Designing a minibinder against an Hsp90 ATPase activator-like protein

The target is an Activator of Hsp90 ATPase homologue 1/2-like C-terminal domain-containing protein from Bacteroidota, possibly represented here by a single domain.

Target sequence: MNKNLKVTDQIEINSSIDKVWFALTDKEMIRQYFYGTEVNTDWKKGSPITFTGTWQGTSYEDKGFILETQKEKMIRHSYWSSFWGTAYDPDDTSTITYDLKKSDGQTVVTITQEGFKDEQSRDHSIGSWNGILNNLKTLVEK

Starting minibinder, 63 residues: MSEEKRRYLEYAKFSAEQMEALFERLREAIERGESGDYIAKILFQLSNLYDMLQEYLSKAAEA

Backbone model:
């Protein structure tokens, strides 16, 4: 992965940090705002994390490991996508970081992803993360 | 209408709104001649959302 390629995006959510944290870590909440993705992890440092879905009897599995978790502050995990067309190598992955911060009665969520196969893959992630963040805001503010 | 039924219909609507956004992204990807891997990812996400839509509508009908 080219570690010089990165994306960052953020959103202000009119909700408390504990509710946003729950949405970021609850399997059912994630399924609702993350395009129906099934996430499996216990969110503990060192544990695996998998992202799965199925189409016409075929399934995919994206995966990584939890690198850091600080309740209501941040989550960092490694990430490899089965859609990159690369073989999985746990030493050659992307890194995704979620940061939470209180601001004027709102919660600011910042997403950073570092390490992409190429610029096209990085560019795809810009729209994808923006969509996910807007979905998260809509779900949590309901 | 019960509160439970109302909640399931809201979730179904949310799934449908995500599908609408993904269909637009799919159309744009096709216009750009994007790779089959990227298009396949969008199709998997649409399939996930379609299953969710059916689940919530079924639950709403039973509520």
């Amino acid at each position: 992965m080219n570690k010089n390629l990165k994306v960052t995006d953020q959103i202000e959510i009119n909700s408390s940090i504990d509710k946003v944290w729950f949405a970021l870590t609850d399997k059912e909440m994630i399924r609702q705002y993350f395009y129906g993705t099934e996430v499996n992890t216990d969110w503990k440092k060192g544990s695996p994390i998998t992202f799965t879905g199925t189409w016409q009897g075929t399934s995919y599995e994206d995966k990584g490991f939890i690198l850091e978790t600080q309740k209501e502050k941040m989550i960092r995990h490694s990430y490899w996508s089965s859609f990159w067309g690369t073989a999985y190598d746990p030493d050659d992955t992307s890194t995704i970081t979620y940061d939470l911060k209180k601001s004027d009665g709102q919660t600011v969520v910042t997403i950073t992803q570092e390490g992409f196969k190429d610029e096209q893959s990085r560019d795809h992630s810009i729209g994808s993360w923006n969509g996910i963040l807007n979905n998260l805001k809509t779900l949590v503010e309901k | 209408m019960s509160e439970e039924k109302r909640r399931y219909l809201e979730y179904a609507k949310f799934s449908a709104e995500q599908m609408e956004a993904l269909f637009e992204r799919l159309r744009e990807a096709i216009e750009r001649g994007e790779s089959g891997d990227y298009i396949a990812k969008i199709l998997f996400q649409l399939s996930n959302l379609y299953d969710m839509l059916q689940e919530y509508l079924s639950k709403a009908a039973e509520a």

The target's site spans helices, strands and loops. It offers aromatic side chains, including Y35, W55, Y60 and F83, alongside charged or polar ones such as R31, Q32, H124 and N135. The binder faces it with two helices joined by a loop. Every structure and binding outcome described here is computed rather than measured.

Each variant is made from the best design so far, called the parent sequence, and compared with it. Residues belong to the binder unless identified as the target's.

1. The first variant is M52->Q/Y56->S, both in helix 2. M52 lies against target R31, Q32 and G36, while Y56 hydrogen-bonds to target E28. Predicted binding is reduced, so the starting design remains the parent sequence. Q52 trades methionine's packing for a hydrogen bond to the backbone of target R31, and S56 has no stable partner. The new bond probably fails to repay the lost contacts.

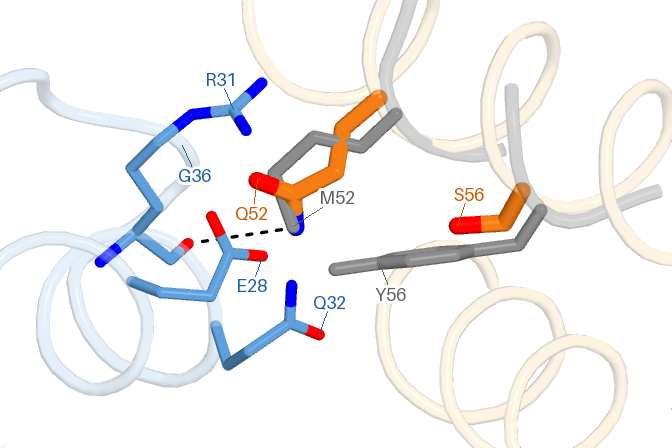
M52->Q/Y56->S near target E28, R31, Q32 and G36, with old side chains in gray, new ones in orange and target residues in blue. Dashes in these pictures mark polar contacts in a single prediction; some don't hold up in repeat predictions, and the text doesn't count them.

2. K41->R/L49->A/Y56->W edits helix 2 where K41 meets target F83, L49 meets target Y35, and Y56 bonds to target E28. The variant is predicted to bind much more weakly and is dropped. R41 nevertheless adds a salt bridge to target D62 and hydrogen bonds to target Y79 and S81, and W56 rests against target E28 and Q32. A49 hardly reaches target Y35, so uncovering that ring may outweigh these additions.

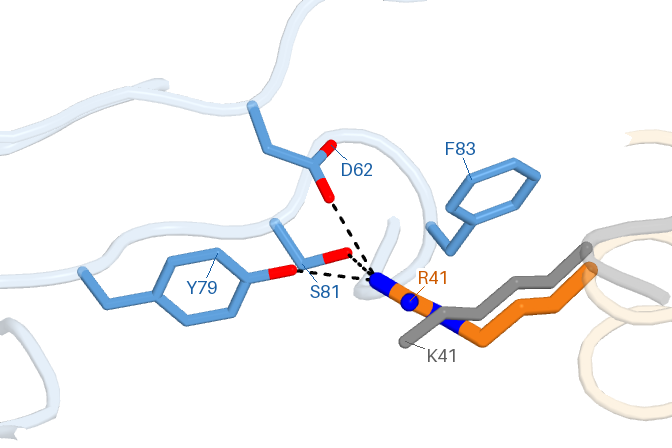
K41->R beside target D62, Y79, S81 and F83.

3. L22->I/L49->A changes a leucine on each helix, both touching target Y35. By the model, this variant is far less likely to bind, and the parent sequence stands. The binder can no longer be placed reliably. Since L49->A also appears in variant 2, suspicion falls on the short alanine, although isoleucine's different branching could contribute.

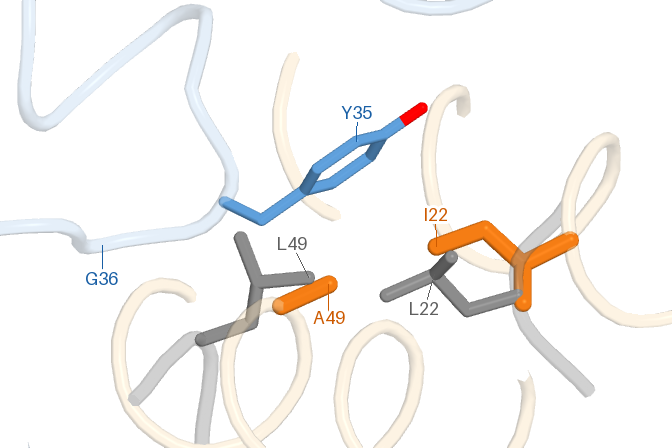
L22->I/L49->A with target Y35 and G36.

4. In L43->I/Q45->R, the original helix 2 residues contact target W55 and Y35, respectively. The result is a large predicted loss, and neither edit is kept. I43 loses steady contact, while R45 still meets target Y35. The binder shifts, and Q18 and R25 lose their hydrogen bonds to that tyrosine. Edits on one helix thus appear able to unseat the other.

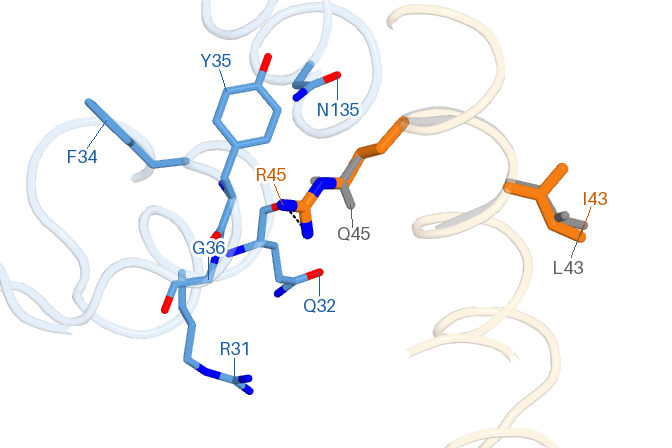
L43->I/Q45->R near target R31, Q32 and Y35, with the old binder overlaid on the new pose.

5. E10->R/A40->G/K41->Q involves both helices. E10 grazes target K142, and A40 and K41 sit against target F83. The modelled interaction gets much weaker, leaving the parent sequence in place. Q41 retains the contact with target F83, but R10 and G40 have no lasting partners. Glycine removes a methyl group and tends to destabilize helices, which may explain part of the loss.

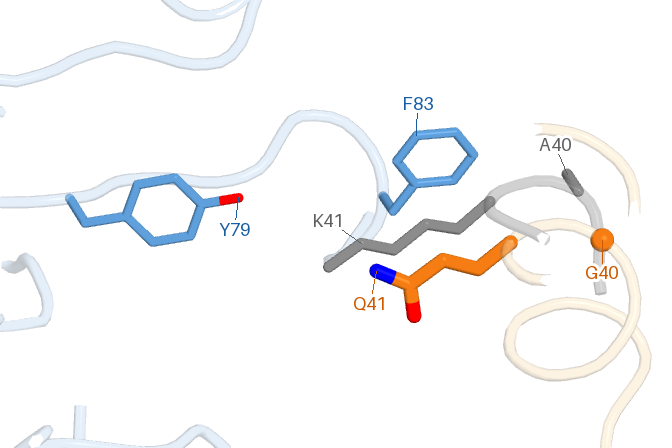
A40->G/K41->Q beside target Y79 and F83.

6. Next comes R25->W/N48->T/L49->W. R25 in helix 1 hydrogen-bonds to target Y35 and the backbone of target G127. N48 bonds to the backbone of target T54, and L49 touches target Y35. Predicted binding is greatly reduced, and the edits are discarded. No dependable arrangement of the complex emerges. The tryptophans could crowd target Y35, but there are no contacts from which to judge.

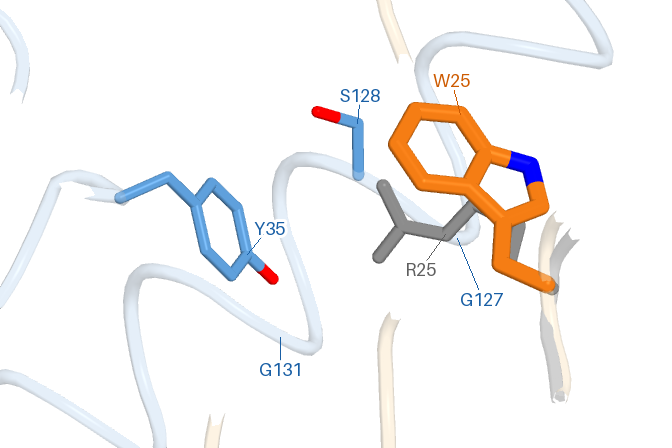
R25->W overlaid on the earlier pose, near target Y35, G127, S128 and G131.

7. Y38->R/F44->W replaces aromatic residues in helix 2. Y38 leans on target H124, while F44 lies in a patch including target T54, W55, Y60 and F83. This variant is predicted to bind far more weakly and is set aside. R38 still meets target H124, and W44 covers much of the same patch, so the contacts do not readily explain the loss.

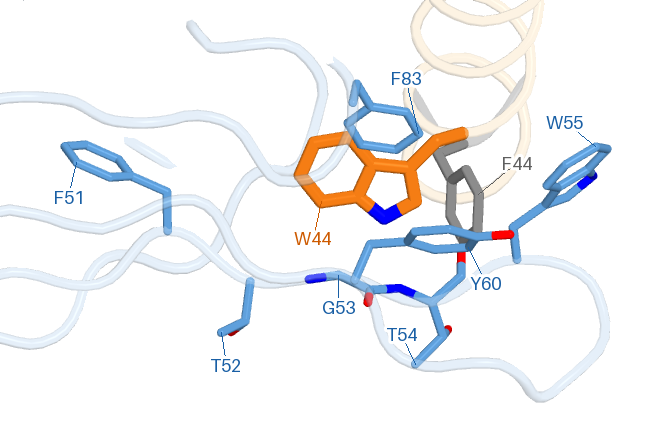
F44->W among target G53, T54, W55, Y60 and F83.

8. In Y38->T/L43->K/S47->M, Y38 starts against target H124, and L43 and S47 against target W55. S47 also hydrogen-bonds to the backbone of target T54. A large predicted loss follows, and the parent sequence stays. T38 and M47 keep their packing partners, but the serine's bond disappears, K43 makes no steady contact, and F44 leaves target T54 and W55. Disruption along this strand plausibly outweighs new contacts from I42 and N48.

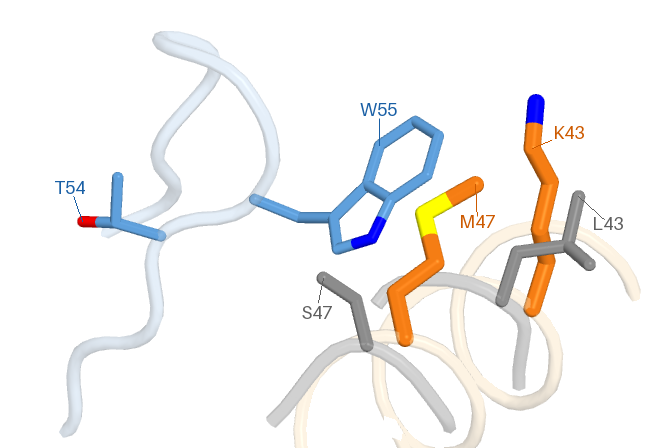
L43->K/S47->M beside target T54 and W55.

9. Y11->L/F44->Y alters a helix 1 contact with target Q32 and the ring lying against target W55, Y60 and F83. Predicted binding is improved, and this becomes the parent sequence. L11 still touches target Q32. Y44 preserves the aromatic contacts and adds a hydrogen bond to the backbone of target G53, while A40 now reaches target W55. The added hydroxyl is a plausible cause, though its effect cannot be separated from that of L11.

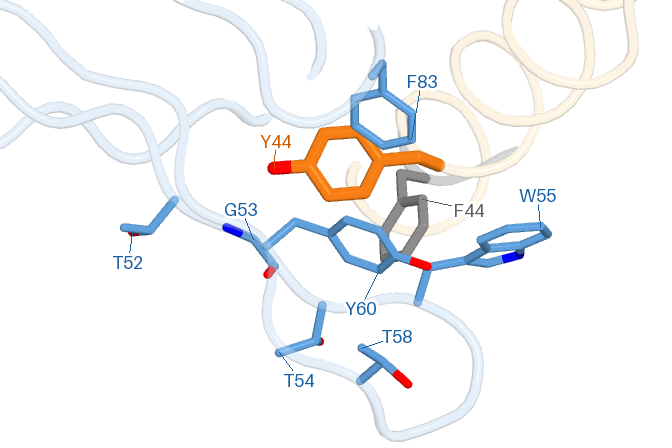
F44->Y among target G53, T54, W55, Y60 and F83.

10. F14->W/Y44->N changes broad contacts on both helices. F14 nestles among target Q32, Y33, N135, T138 and L139, and Y44 covers the patch around target W55. The model makes this variant much less likely to bind, so it is not retained. Its position on the target is uncertain. Tryptophan may be too large for the first site, or asparagine too small and polar for the second.

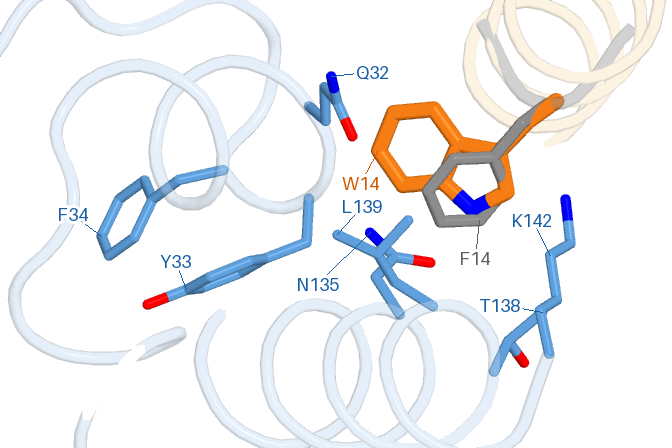
F14->W overlaid on the earlier pose, among target Q32, Y33, N135, T138 and L139.

11. D37->N/Q45->Y/M52->L runs along helix 2. D37 skims target F83, W84 and G85, Q45 touches target Y35, and M52 meets target R31, Q32 and G36. The variant is predicted to bind more tightly, and all three edits enter the parent sequence. N37 remains peripheral, Y45 lies against target Y35, and L52 against target R31. K41 gains hydrogen bonds to target Y79 and S81. Ring-to-ring contact at 45 may help, as may removing a negative charge near K41.

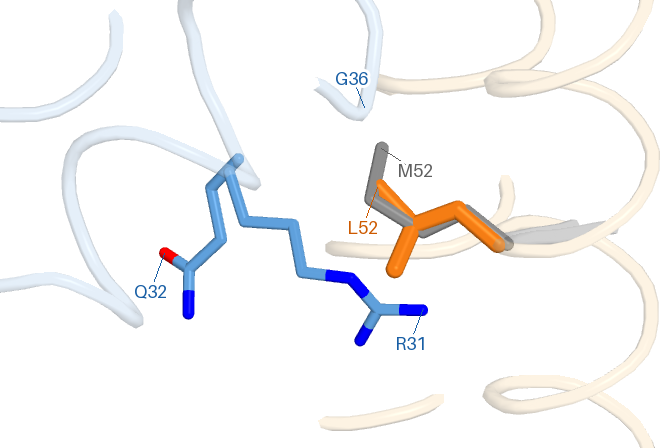
M52->L near target R31, Q32 and G36.

12. Y45->H/E55->Q edits the ring beside target Y35 and the helix 2 glutamate that forms a salt bridge with target R31. The modelled interaction gets weaker, and neither edit is carried forward. H45 maintains its contact, but Q55 only brushes target R31. Losing the charge pair is a likely cost, and the smaller, more polar ring could be another.

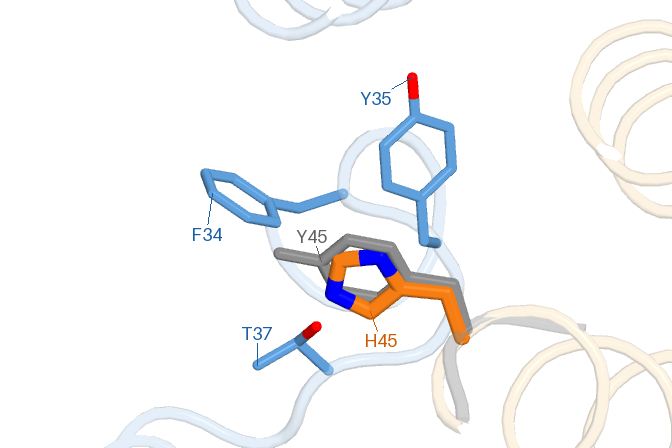
Y45->H beside target F34, Y35 and T37.

13. In E34->D/Y45->F, the loop residue E34 initially hydrogen-bonds to target Q120 and H124, and Y45 touches target Y35. Predicted binding is essentially unchanged, so the parent sequence is kept. The shorter D34 holds only target H124, and F45 stays against target Y35. Both the bond to target Q120 and the hydroxyl at 45 seem dispensable, unless the edits offset each other.

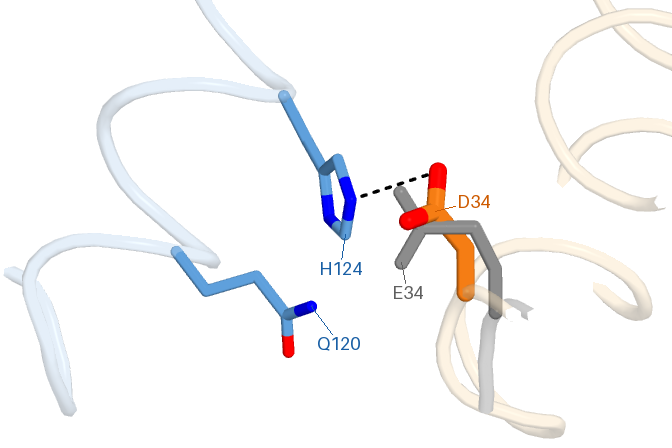
E34->D with target Q120 and H124.

14. Consider F14->L/K41->E/Y44->F. F14 spans the target helices carrying Y33 and L139, K41 forms a salt bridge with target D62, and Y44 bonds to the backbone of target G53. The outcome is a predicted loss, and the variant is dropped. L14 reaches only target T138 and L139, and E41 only target F83. F44 keeps its packing, but it, S47 and N48 all lack the former bonds to the strand's backbone. Reduced coverage, lost bonds and repulsion from target D62 could each contribute.

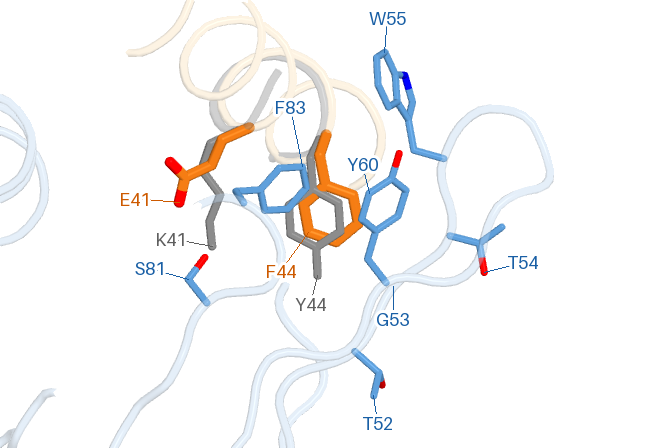
K41->E/Y44->F near target G53, W55, Y60, S81 and F83.

15. Y38->Q/L52->E changes helix 2 residues resting on target H124 and R31, respectively. Predicted binding is sharply reduced, and the parent sequence stands. Q38 now touches target F83 and bonds to its backbone. E52 bonds to target N135 instead of pairing with target R31, while F14 and Q18 lose target Y33. The new polar partners may come at the expense of the established fit.

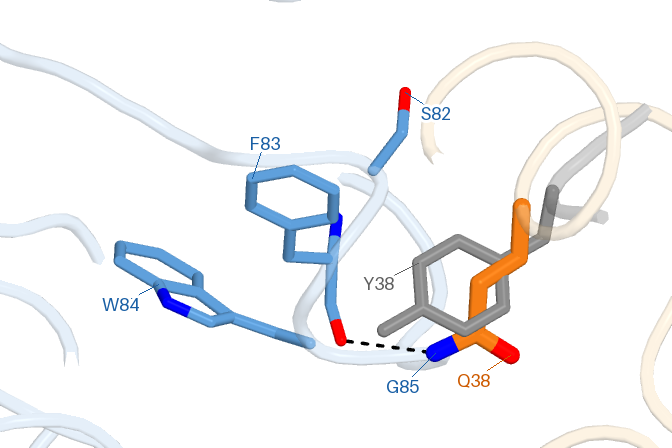
Y38->Q near target S82, F83, W84 and G85, with the old binder overlaid on the new pose.

16. In L43->I/Y45->R/S47->G, the original L43 and S47 touch target W55, S47 bonds to the backbone of target T54, and Y45 meets target Y35. The modelled interaction becomes far weaker, and the edits are rejected. The binder moves, no edited residue holds a steady contact, and helix 1 loses contacts too. This echoes variant 4, casting suspicion on I43 and R45 without separating them. Glycine may also loosen the helix.

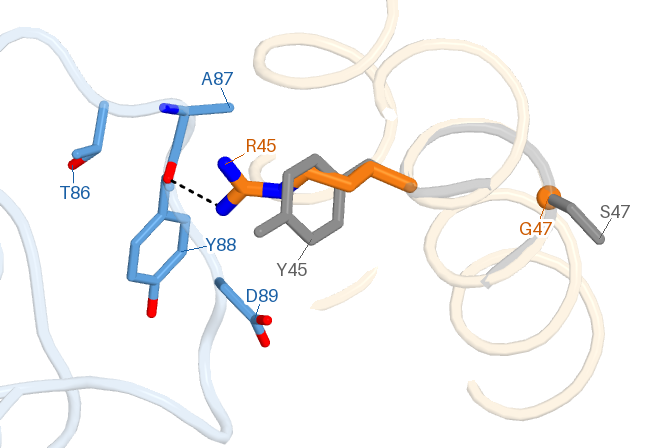
Y45->R/S47->G with target T86, A87, Y88 and D89, with the old binder overlaid on the new pose.

17. F14->Y/A40->T/L52->F enlarges three side chains. F14 sits among target Q32, Y33 and their neighbors, A40 against target W55 and F83, and L52 against target R31. The predicted loss is large, so the parent sequence is retained. Y14 bonds to the backbone of target N135 but leaves target Y33, T40 loses target F83, and F52 adds target G36. Although R25 and S47 gain hydrogen bonds, L11 and Q18 lose contacts. The extra bulk may keep the helices from seating closely.

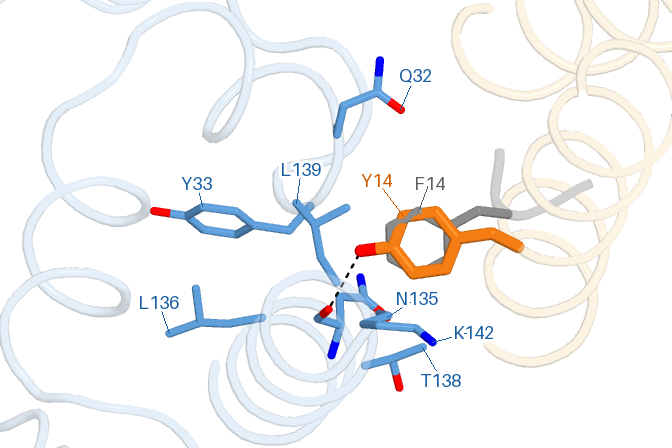
F14->Y among target Q32, Y33, N135, T138 and L139.

18. R7->V/L49->V changes a helix 1 residue that just reaches target Q32 and the leucine against target Y35. Predicted binding is about the same, and the parent sequence stays. V7 has no stable partner, and S47 loses contact with target W55. V49 still lies against target Y35, with a hydrogen bond between their backbones. Valine apparently preserves enough nonpolar contact where alanine may not.

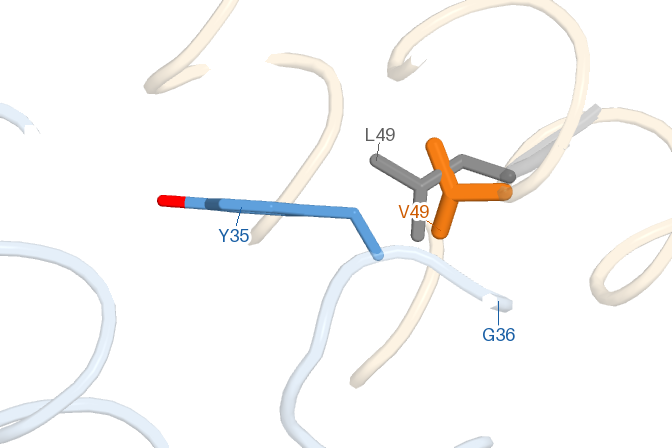
L49->V beside target Y35 and G36.

The best design is variant 11, which carries Y11->L/D37->N/F44->Y/Q45->Y/M52->L. It is predicted to bind much more tightly than the start, and its interface is modelled with confidence.

Final sequence: MSEEKRRYLELAKFSAEQMEALFERLREAIERGESGNYIAKILYYLSNLYDLLQEYLSKAAEA

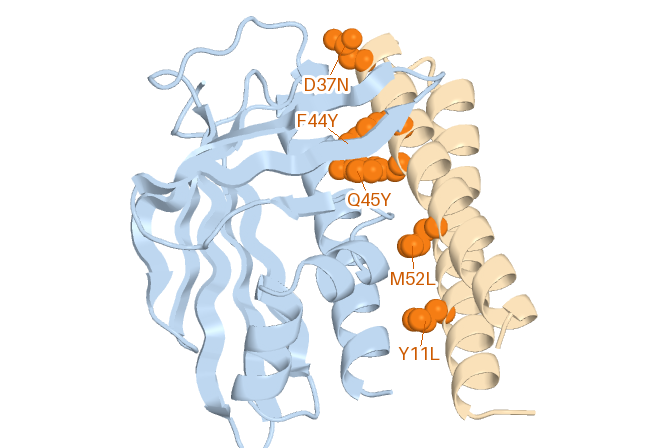
The final complex, with the target in pale blue, the binder in pale orange and side chains that differ from the start as orange spheres.

What does this target want from a binder? Because edits always come in groups, the preferences at single positions are inferences. Around target Y35, the predictions favor an aromatic tyrosine or phenylalanine at 45 and a medium-sized nonpolar leucine or valine at 49, supported by L22 and by Q18's hydrogen bonds to the target backbone. Along target G53 to W55, they favor tyrosine at 44, which combines ring packing with a hydrogen bond, together with small A40, nonpolar L43, and polar S47 and N48.

Elsewhere, the predictions favor phenylalanine at 14 against the target's helices, leucine at 11 and 52, and Y38 and an acidic residue at 34 beside target H124. Complementary charges complete the interface, with K41 facing target D62 and E55 facing target R31.

They disfavor combinations that put alanine at 49, glycine in helix 2, tryptophan at 14, 25, 44 or 49, or isoleucine at 43 with arginine at 45, as well as those that remove the salt bridges. Above all, they favor adding polar bonds while preserving the packing around target Y33, Y35, W55 and F83.